The target was a receiver box response regulator from Natrialbaceae, possibly a single domain of it: MQVLVAEDDEHINEMLVYRLETAGYDVISFQNGDECWEYLKDTDEPPDALLLDVMMPGMDGFDVLRRLREYDFDPEPAVIIVSGRGLEQDVLTGFDLGVDDYVTKPFSPSEVVARLRRILQ

The starting binder was a nanobody (VHH), numbered sequentially along its chain: EVQLLESGGGEVQPGGSLRLSCAASGFTFSDYWMSWYRQAPGKQREWVSVITAFGNTFYAESVKGRFTISRDNAKNTLYLQMSSLRAEDTAVYYCAKLERKGGESILYWGQGTLVTVKP

This is the structural model for those sequences.
Amino acid sequence: MQVLVAEDDEHINEMLVYRLETAGYDVISFQNGDECWEYLKDTDEPPDALLLDVMMPGMDGFDVLRRLREYDFDPEPAVIIVSGRGLEQDVLTGFDLGVDDYVTKPFSPSEVVARLRRILQ
Amino acid sequence: EVQLLESGGGEVQPGGSLRLSCAASGFTFSDYWMSWYRQAPGKQREWVSVITAFGNTFYAESVKGRFTISRDNAKNTLYLQMSSLRAEDTAVYYCAKLERKGGESILYWGQGTLVTVKP
Repeated sequence: MQVLVAEDDEHINEMLVYRLETAGYDVISFQNGDECWEYLKDTDEPPDALLLDVMMPGMDGFDVLRRLREYDFDPEPAVIIVSGRGLEQDVLTGFDLGVDDYVTKPFSPSEVVARLRRILQ
Repeated sequence: EVQLLESGGGEVQPGGSLRLSCAASGFTFSDYWMSWYRQAPGKQREWVSVITAFGNTFYAESVKGRFTISRDNAKNTLYLQMSSLRAEDTAVYYCAKLERKGGESILYWGQGTLVTVKP
């Protein structure tokens, strides 16, 4: 199974990639929302899930998610939003865009991997 | 058929506590985000709290630190533990199931339970 990680913080990104690969996932990662979307738009093998930060250079995570949902992948990838903030508007926006889970920083990488396994099983 | 039945409302003194319950049926409860909303007389219905399918919780600023949302997936029941209640918490409280269906977000509502915080 393939997981896409979009996270602009290099240390968080590398840690998530390491933990997901150790858990047996194929991982592709980006630190930039524009590059993330260009990959998604052009790929013939979309990921099974995304871990998507809201605050990124270029398109933010909600911009990527809106485009992902409008693009109408089949099957649609599962999405977990990871964000430094848990504001009412952001949580409800994530829900309205159909995310599977919303997680605030700081988070446990082990917990995120466990939630991903349940979503993808 | 989705059914949501709230209970536990009543009258309480300022500073008091209540626990609301919402019995859910007609769907696989553990798969869905669940939420509490409330509507005070003459006001629009407002979001209070949400719990994701995996147990993450979020709260409106007005209730943060005083209210706790929880779920018991084995009993198909959503809870709202309310403490340090204030007069402005007086409202009808609604349980809501949140779902995307056919590409649209849909909210399924319960009947509501009245909470009155007396002066």

The target site combined helical residues (E88, V91, L92, F95, D96, R115, R118 and I119), a strand running from D101 to T104, and adjoining loops. The nanobody's CDR2 lay against the strand and the helix bearing R115, while CDR3 met the region around F95. Binder W33 in CDR1 reached from target F95 to D101, and framework W47 rested on target E88 and L92. All structures and binding outcomes were computed, and none was measured.

## Round 1

The starting design received N56S+F58D+S105R. Binder N56 had hydrogen-bonded to target R115 and the Y102 backbone, F58 had covered target G86, V91, Y102 and T104, and S105 had bonded to the backbone of target D96.

The combination was expected to help greatly and became the current lead. S56 hydrogen-bonded to target D101 and R115, while D58 touched target G84, Y102 and T104 and bonded to Y102. R105 lay along target L92, F95 and D96, forming a salt bridge with D96. Elsewhere, binder Y37 gained a hydrogen bond to target E88, and W33 lost one to the target D100 backbone. Arginine plausibly suited a hydrophobic patch ending in an acid, although no single mutation could be credited.

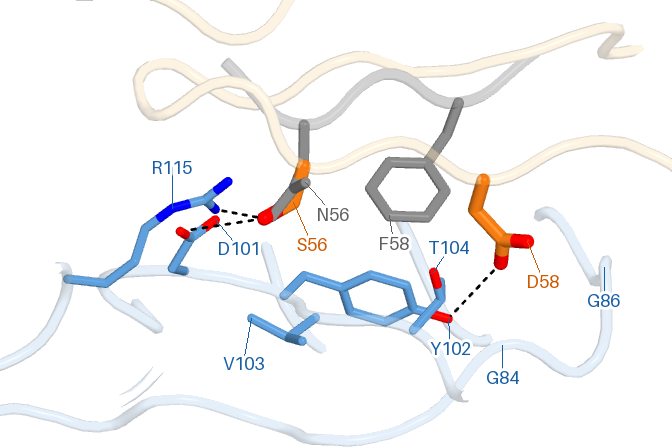
Binder F58D+N56S beside target D101, Y102, T104 and R115, with old side chains in gray, new ones in orange and target residues in blue. Each close-up shows one of several predicted models, with close polar atoms joined by dashes; a bond that most other predictions lack is treated as absent in the text.

## Round 2

L98M+R100Y changed two CDR3 residues that rested on target F95, with R100 also hydrogen-bonding to its backbone.

This pair was expected to hurt and was not kept. M98 still touched target F95, and Y100 contacted target F95 and D96 without the backbone bond. Losing that bond or the positive charge near D96 may have been the cost.

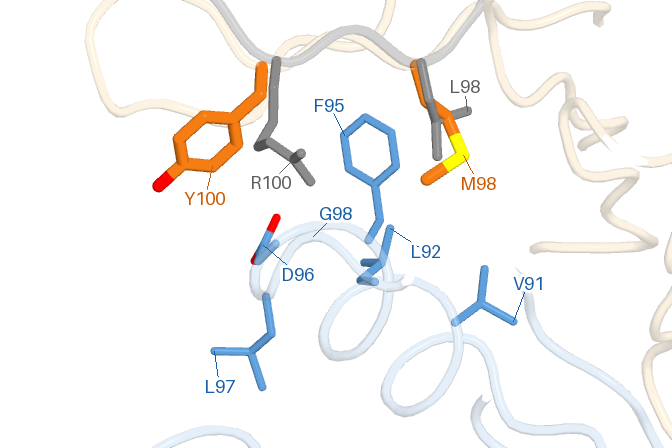
Binder L98M+R100Y near target F95, D96 and G98.

## Round 3

D58F+L98M restored the original residue at 58 and revisited methionine at 98. D58 had contacted target G84, Y102 and T104, with a hydrogen bond to Y102, and L98 had touched target F95.

The mutations were expected to help, and both passed into the current lead. F58 again covered target G86, V91, Y102 and T104, and M98 stayed on target F95, although binder Y37 lost contact with target E88. A phenyl ring probably suited this largely nonpolar patch better than a carboxylate, which is costly to shield from water. Methionine's share was not isolated.

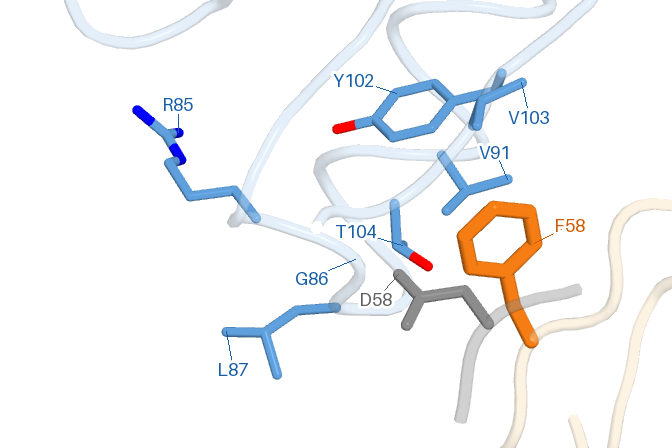
Binder D58F among target G86, V91, Y102 and T104.

## Round 4

F58N+R105L replaced the ring on the target V91 and Y102 patch and the arginine paired with target D96.

Predicted binding was badly hurt, so the current lead stood. N58 reached only target V91, while L105 kept target L92 and F95 but could form no salt bridge. Reduced packing and the missing charge pair probably both mattered.

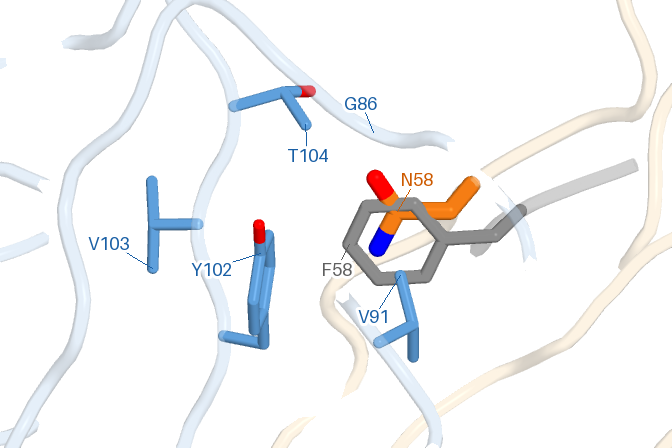
Binder F58N with target V91, Y102 and T104.

## Round 5

F58Y+R105Y put tyrosines at the same positions, where F58 had lain against target V91 and Y102, and R105 against target L92, F95 and D96.

These were expected to hurt severely and were dropped. The variant could not be placed reliably on the target, leaving no contacts to explain the result.

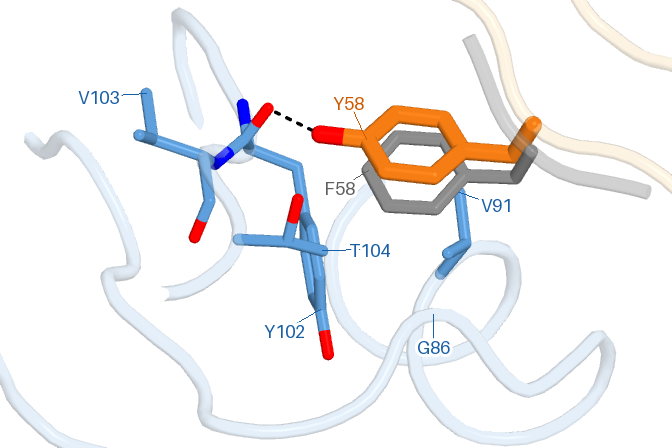
Binder F58Y near target G86, V91 and Y102.

## Round 6

Next came S56A+F58Y+R100Q. In the current lead, S56 hydrogen-bonded to target D101, R115 and the Y102 backbone, F58 covered the target V91 patch, and R100 touched target F95, D96 and G98.

The set was expected to hurt greatly and was discarded. A56 only grazed the target, and hydrogen bonds from binder T52 to target D101 and from the binder F54 backbone to target R115 also vanished. Y58 and Q100 bonded to the backbones of target Y102 and D96, respectively. Those additions apparently did not offset the disrupted polar network around CDR2.

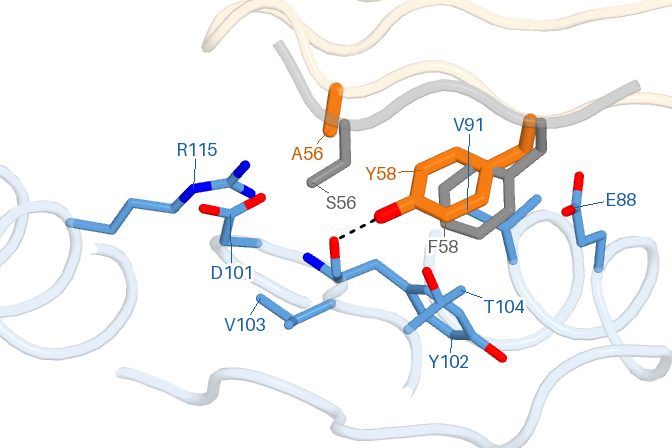
Binder S56A+F58Y beside target V91, D101, Y102 and R115.

## Round 7

M98H+R105S+L107I altered CDR3, where M98 touched target F95, R105 paired with target D96, and L107 made no consistent contact.

Expected to hurt substantially, the mutations were left behind. H98 remained on target F95, and I107 still lacked a steady partner. S105 hydrogen-bonded to target D96 but gave up the salt bridge and the packing on L92 and F95, a likely source of the loss. Binder R100 also came near the like-charged target R69.

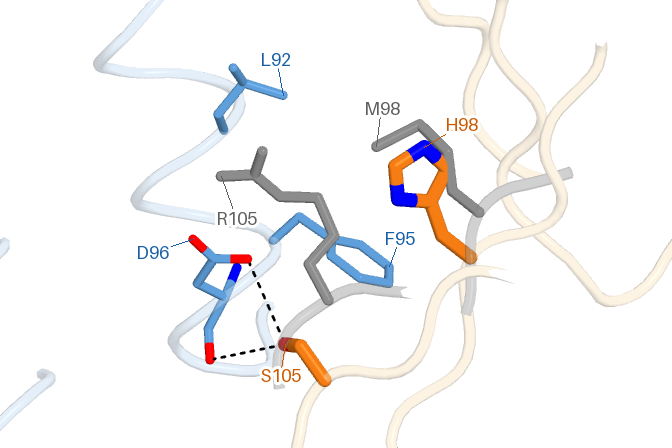
Binder M98H+R105S with target L92, F95 and D96.

## Round 8

W33L+T52E+S56T changed the tryptophan lying on target F95 and V99, along with both residues hydrogen-bonded to target D101.

The trio was expected to hurt badly, and the current lead was retained. No dependable binding orientation emerged. Repulsion between binder E52 and target D101 was one possible cause, and the smaller side chain at 33 was another.

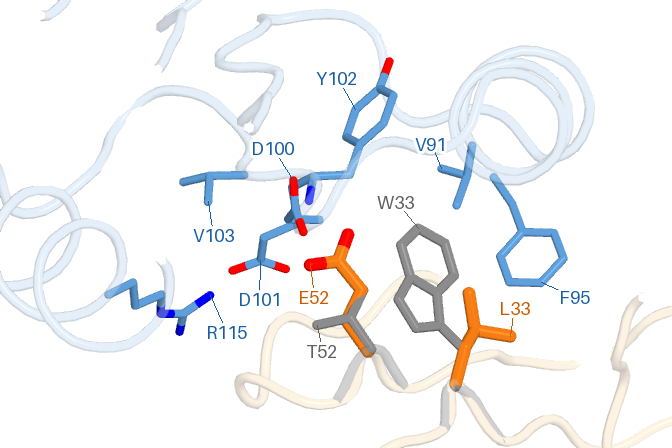
Binder W33L+T52E, laid onto the earlier design's pose, near target F95, D101 and R115.

## Round 9

In F54D+G55Q, the outgoing F54 had packed against target D101, R115, R118 and I119, whereas G55 had only brushed target R115.

The changes were expected to hurt greatly and were not adopted. The modelled complex was too uncertain to assign contacts. Aspartate may have been unfavorable beside target D101, or the loop may have needed glycine's backbone freedom.

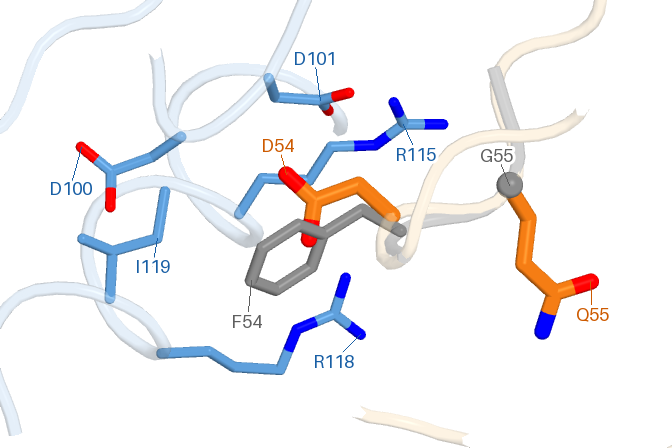
Binder F54D+G55Q, superimposed on the earlier design's pose, with target D101, R115, R118 and I119.

## Round 10

F54R+R105K exchanged the ring lying against target R115 and R118 and the arginine spanning target L92 to D96.

This hurt predicted binding by a wide margin, and neither mutation was kept. R54 retained target D101 and I119 but lost both target arginines, plausibly through charge repulsion. K105 preserved the salt bridge to target D96 and contact with F95, but no longer reached L92.

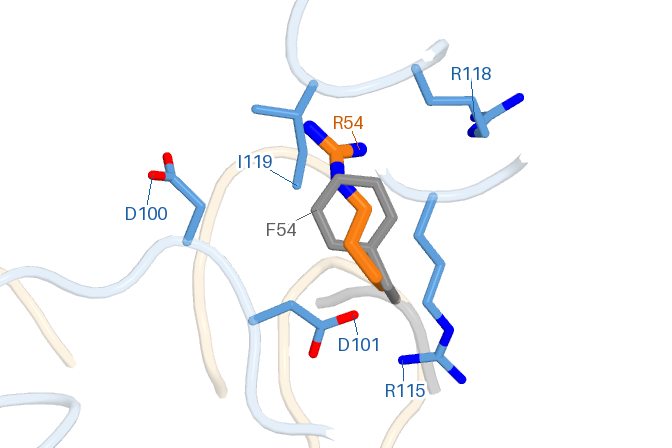
Binder F54R among target D101, R115, R118 and I119.

## Round 11

F58R+R100N+R105P replaced the ring on target V91 and Y102 and both CDR3 arginines contacting target F95 and D96.

Together they were expected to hurt severely, leaving the current lead in place. The binder's position was unresolved, so any explanation was tentative: charge had entered a nonpolar patch, and proline might have distorted CDR3.

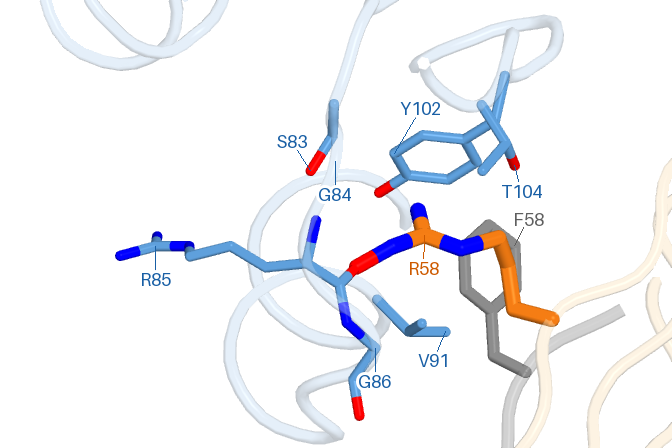
Binder F58R near target G86, V91, Y102 and T104.

## Round 12

F54A+E99M followed. F54 had contacted target D101, R115, R118 and I119, while binder E99 had scarcely met target F95.

The pair was expected to hurt greatly and was set aside. A54 touched only target R115, without the former backbone hydrogen bond, and M99 remained peripheral. Removal of the ring was the likelier cause, although an indirect effect of E99M could not be excluded.

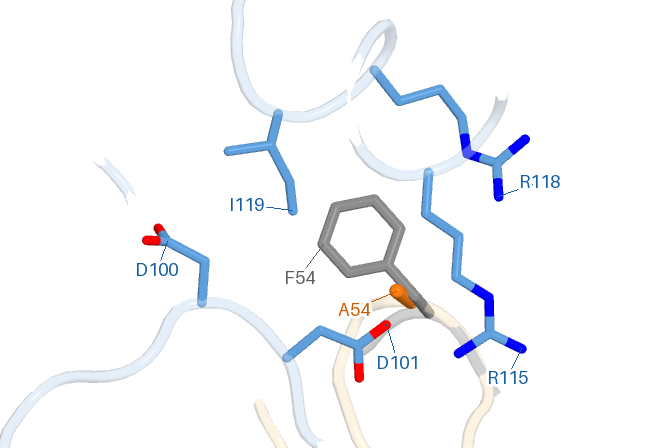
Binder F54A beside target R115, R118 and I119.

## Round 13

G55Q+S56W+M98F enlarged three residues. G55 had grazed target R115, S56 had bonded to target D101, Y102 and R115, and M98 had touched target F95.

The additions were expected to hurt badly and were not carried forward. No trustworthy complex was obtained. Tryptophan may have been too bulky for the polar space that serine occupied.

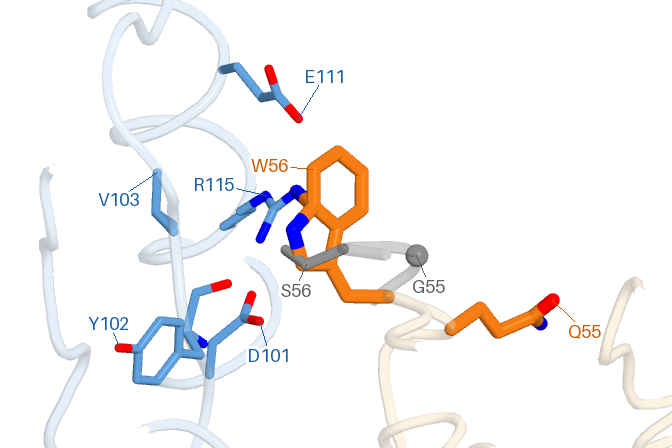
Binder G55Q+S56W with target D101, Y102 and R115.

## Round 14

F54M+F58W+R100Y changed the rings on the target R115 and V91 patches, together with the arginine on target F95, D96 and G98.

The combination was expected to hurt, and the current lead remained. M54 kept the same packing partners but lost the backbone bond to target R115. W58 contacted target E88, V91, Y102 and T104 and bonded to the Y102 backbone, while Y100 added target L97. Binder W47 and V50 also gained packing, so the contacts did not readily explain the decline.

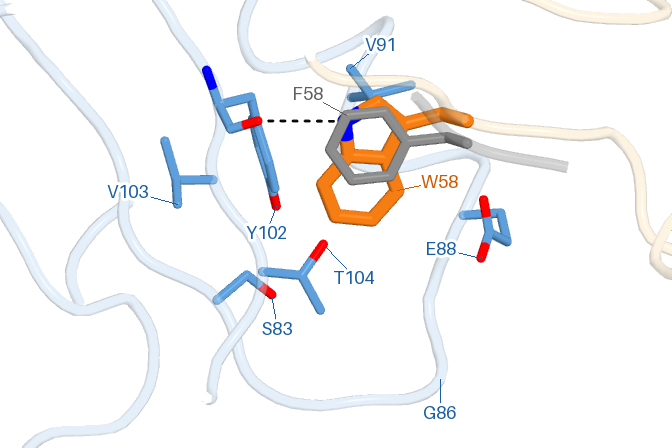
Binder F58W among target E88, V91, Y102 and T104.

## Round 15

S56K+F58T replaced the serine linking target D101, Y102 and R115 and the ring covering target G86, V91, Y102 and T104.

Modelled binding was hurt heavily, and the pair was dropped. K56 lay on target Y102 and hydrogen-bonded to T104 instead, while T58 touched only target E88 and V91. Binder F54 also lost its packing on target R115. Lysine was probably too long to reproduce serine's bonds, and threonine too small to replace the ring.

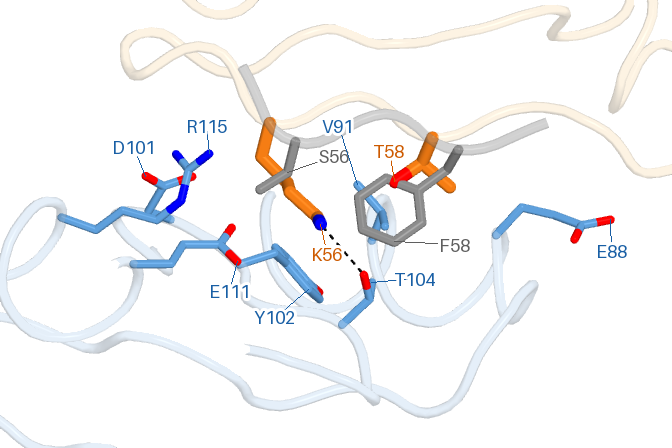
Binder S56K+F58T near target V91, D101, Y102, T104 and R115.

## Round 16

Before F58Y+M98H+R100Y, F58 had occupied the target V91 patch, and M98 and R100 had both touched target F95.

These mutations were expected to hurt greatly and were not retained. Y58 kept the ring's contacts and bonded to the target Y102 backbone, and H98 stayed on target F95. Y100 touched target D96, L97 and G98 but left F95, and binder F54 lost its backbone bond to target R115. Poorer nonpolar cover of F95 may have contributed, although these modest shifts explained the large effect only partly.

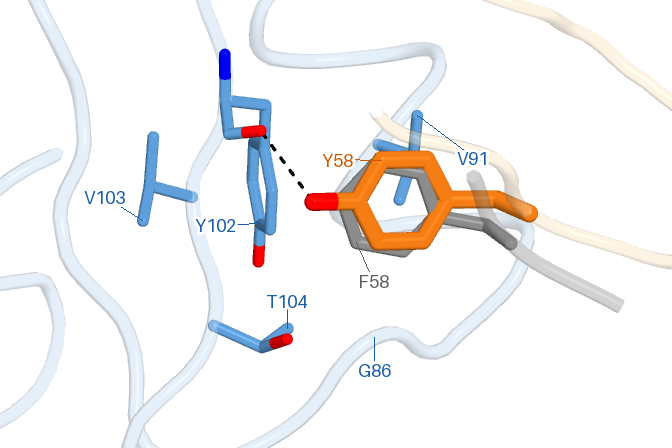
Binder F58Y beside target G86, V91, Y102 and T104.

## Round 17

R100D+R105H substituted both arginines lying against target F95 and D96.

The substitutions were expected to hurt severely, so the current lead was unchanged. The prediction gave no reliable interface. Placing an acid and a mostly neutral histidine near target D96 may have turned attraction into repulsion.

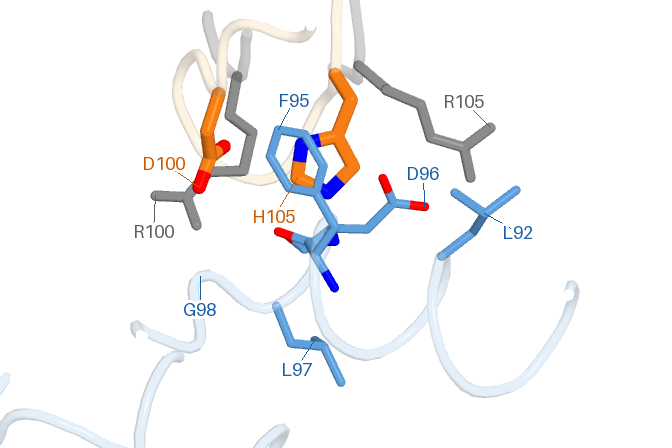
Binder R100D+R105H, laid onto the earlier design's pose, with target L92, F95 and D96.

## Round 18

M98L+R105T changed the methionine on target F95 and the arginine on target L92, F95 and D96.

This pair was expected to hurt substantially and was discarded. L98 still contacted target F95. T105 touched target F95 and hydrogen-bonded to D96, but lacked the salt bridge and the reach to L92. Because leucine had been present at 98 in an earlier lead, the shorter, uncharged residue at 105 seemed the likelier cause.

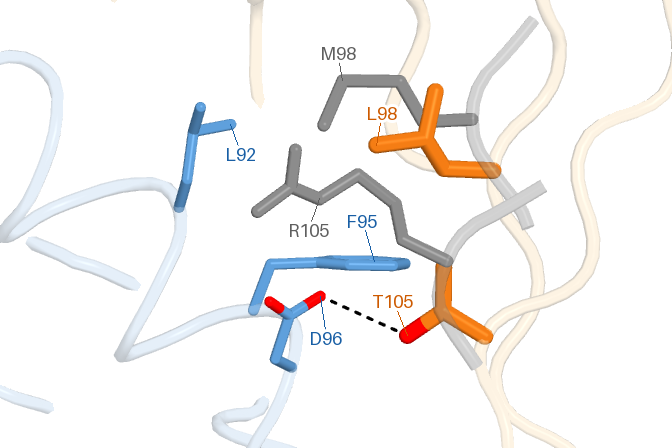
Binder M98L+R105T near target L92, F95 and D96.

## The resulting design and the target's preferences

The best design overall was the lead from round 3: EVQLLESGGGEVQPGGSLRLSCAASGFTFSDYWMSWYRQAPGKQREWVSVITAFGSTFYAESVKGRFTISRDNAKNTLYLQMSSLRAEDTAVYYCAKMERKGGERILYWGQGTLVTVKP

It differed from the start by N56S+L98M+S105R, which together were expected to help greatly, and its interface was predicted with confidence.

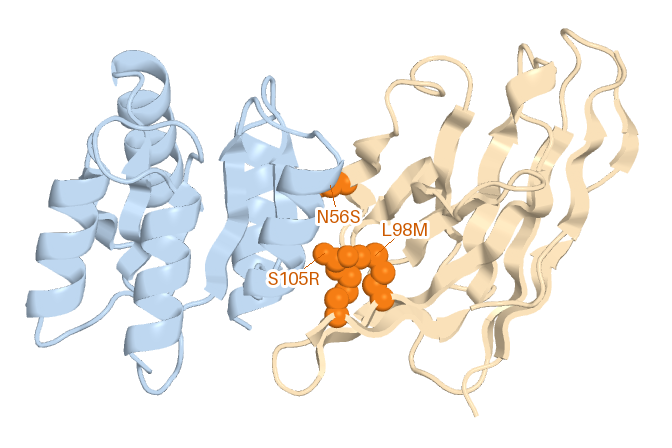
The whole final complex, with the target in pale blue, the binder in pale orange and side chains that differ from the start as orange spheres.

The predictions favored a CDR2 with small hydroxyl residues at 52 and 56, both hydrogen-bonding to target D101, with S56 also engaging target R115 and the Y102 backbone. They favored phenylalanine at binder 54, against target R115, R118 and I119, and at binder 58, against target V91, Y102 and T104. Target F95 was best surrounded by binder W33, a nonpolar residue such as methionine at 98, and arginines at 100 and 105. R105 supplied both the length to reach target L92 and the charge to pair with target D96.

The predictions disfavored variants with small or charged residues at binder 54 or 58, a replacement for S56, or the loss of either interface arginine. Variants with tyrosine or tryptophan at 58 also fell short, even when they added a hydrogen bond. Since every round combined mutations, these preferences for individual positions remained inferences.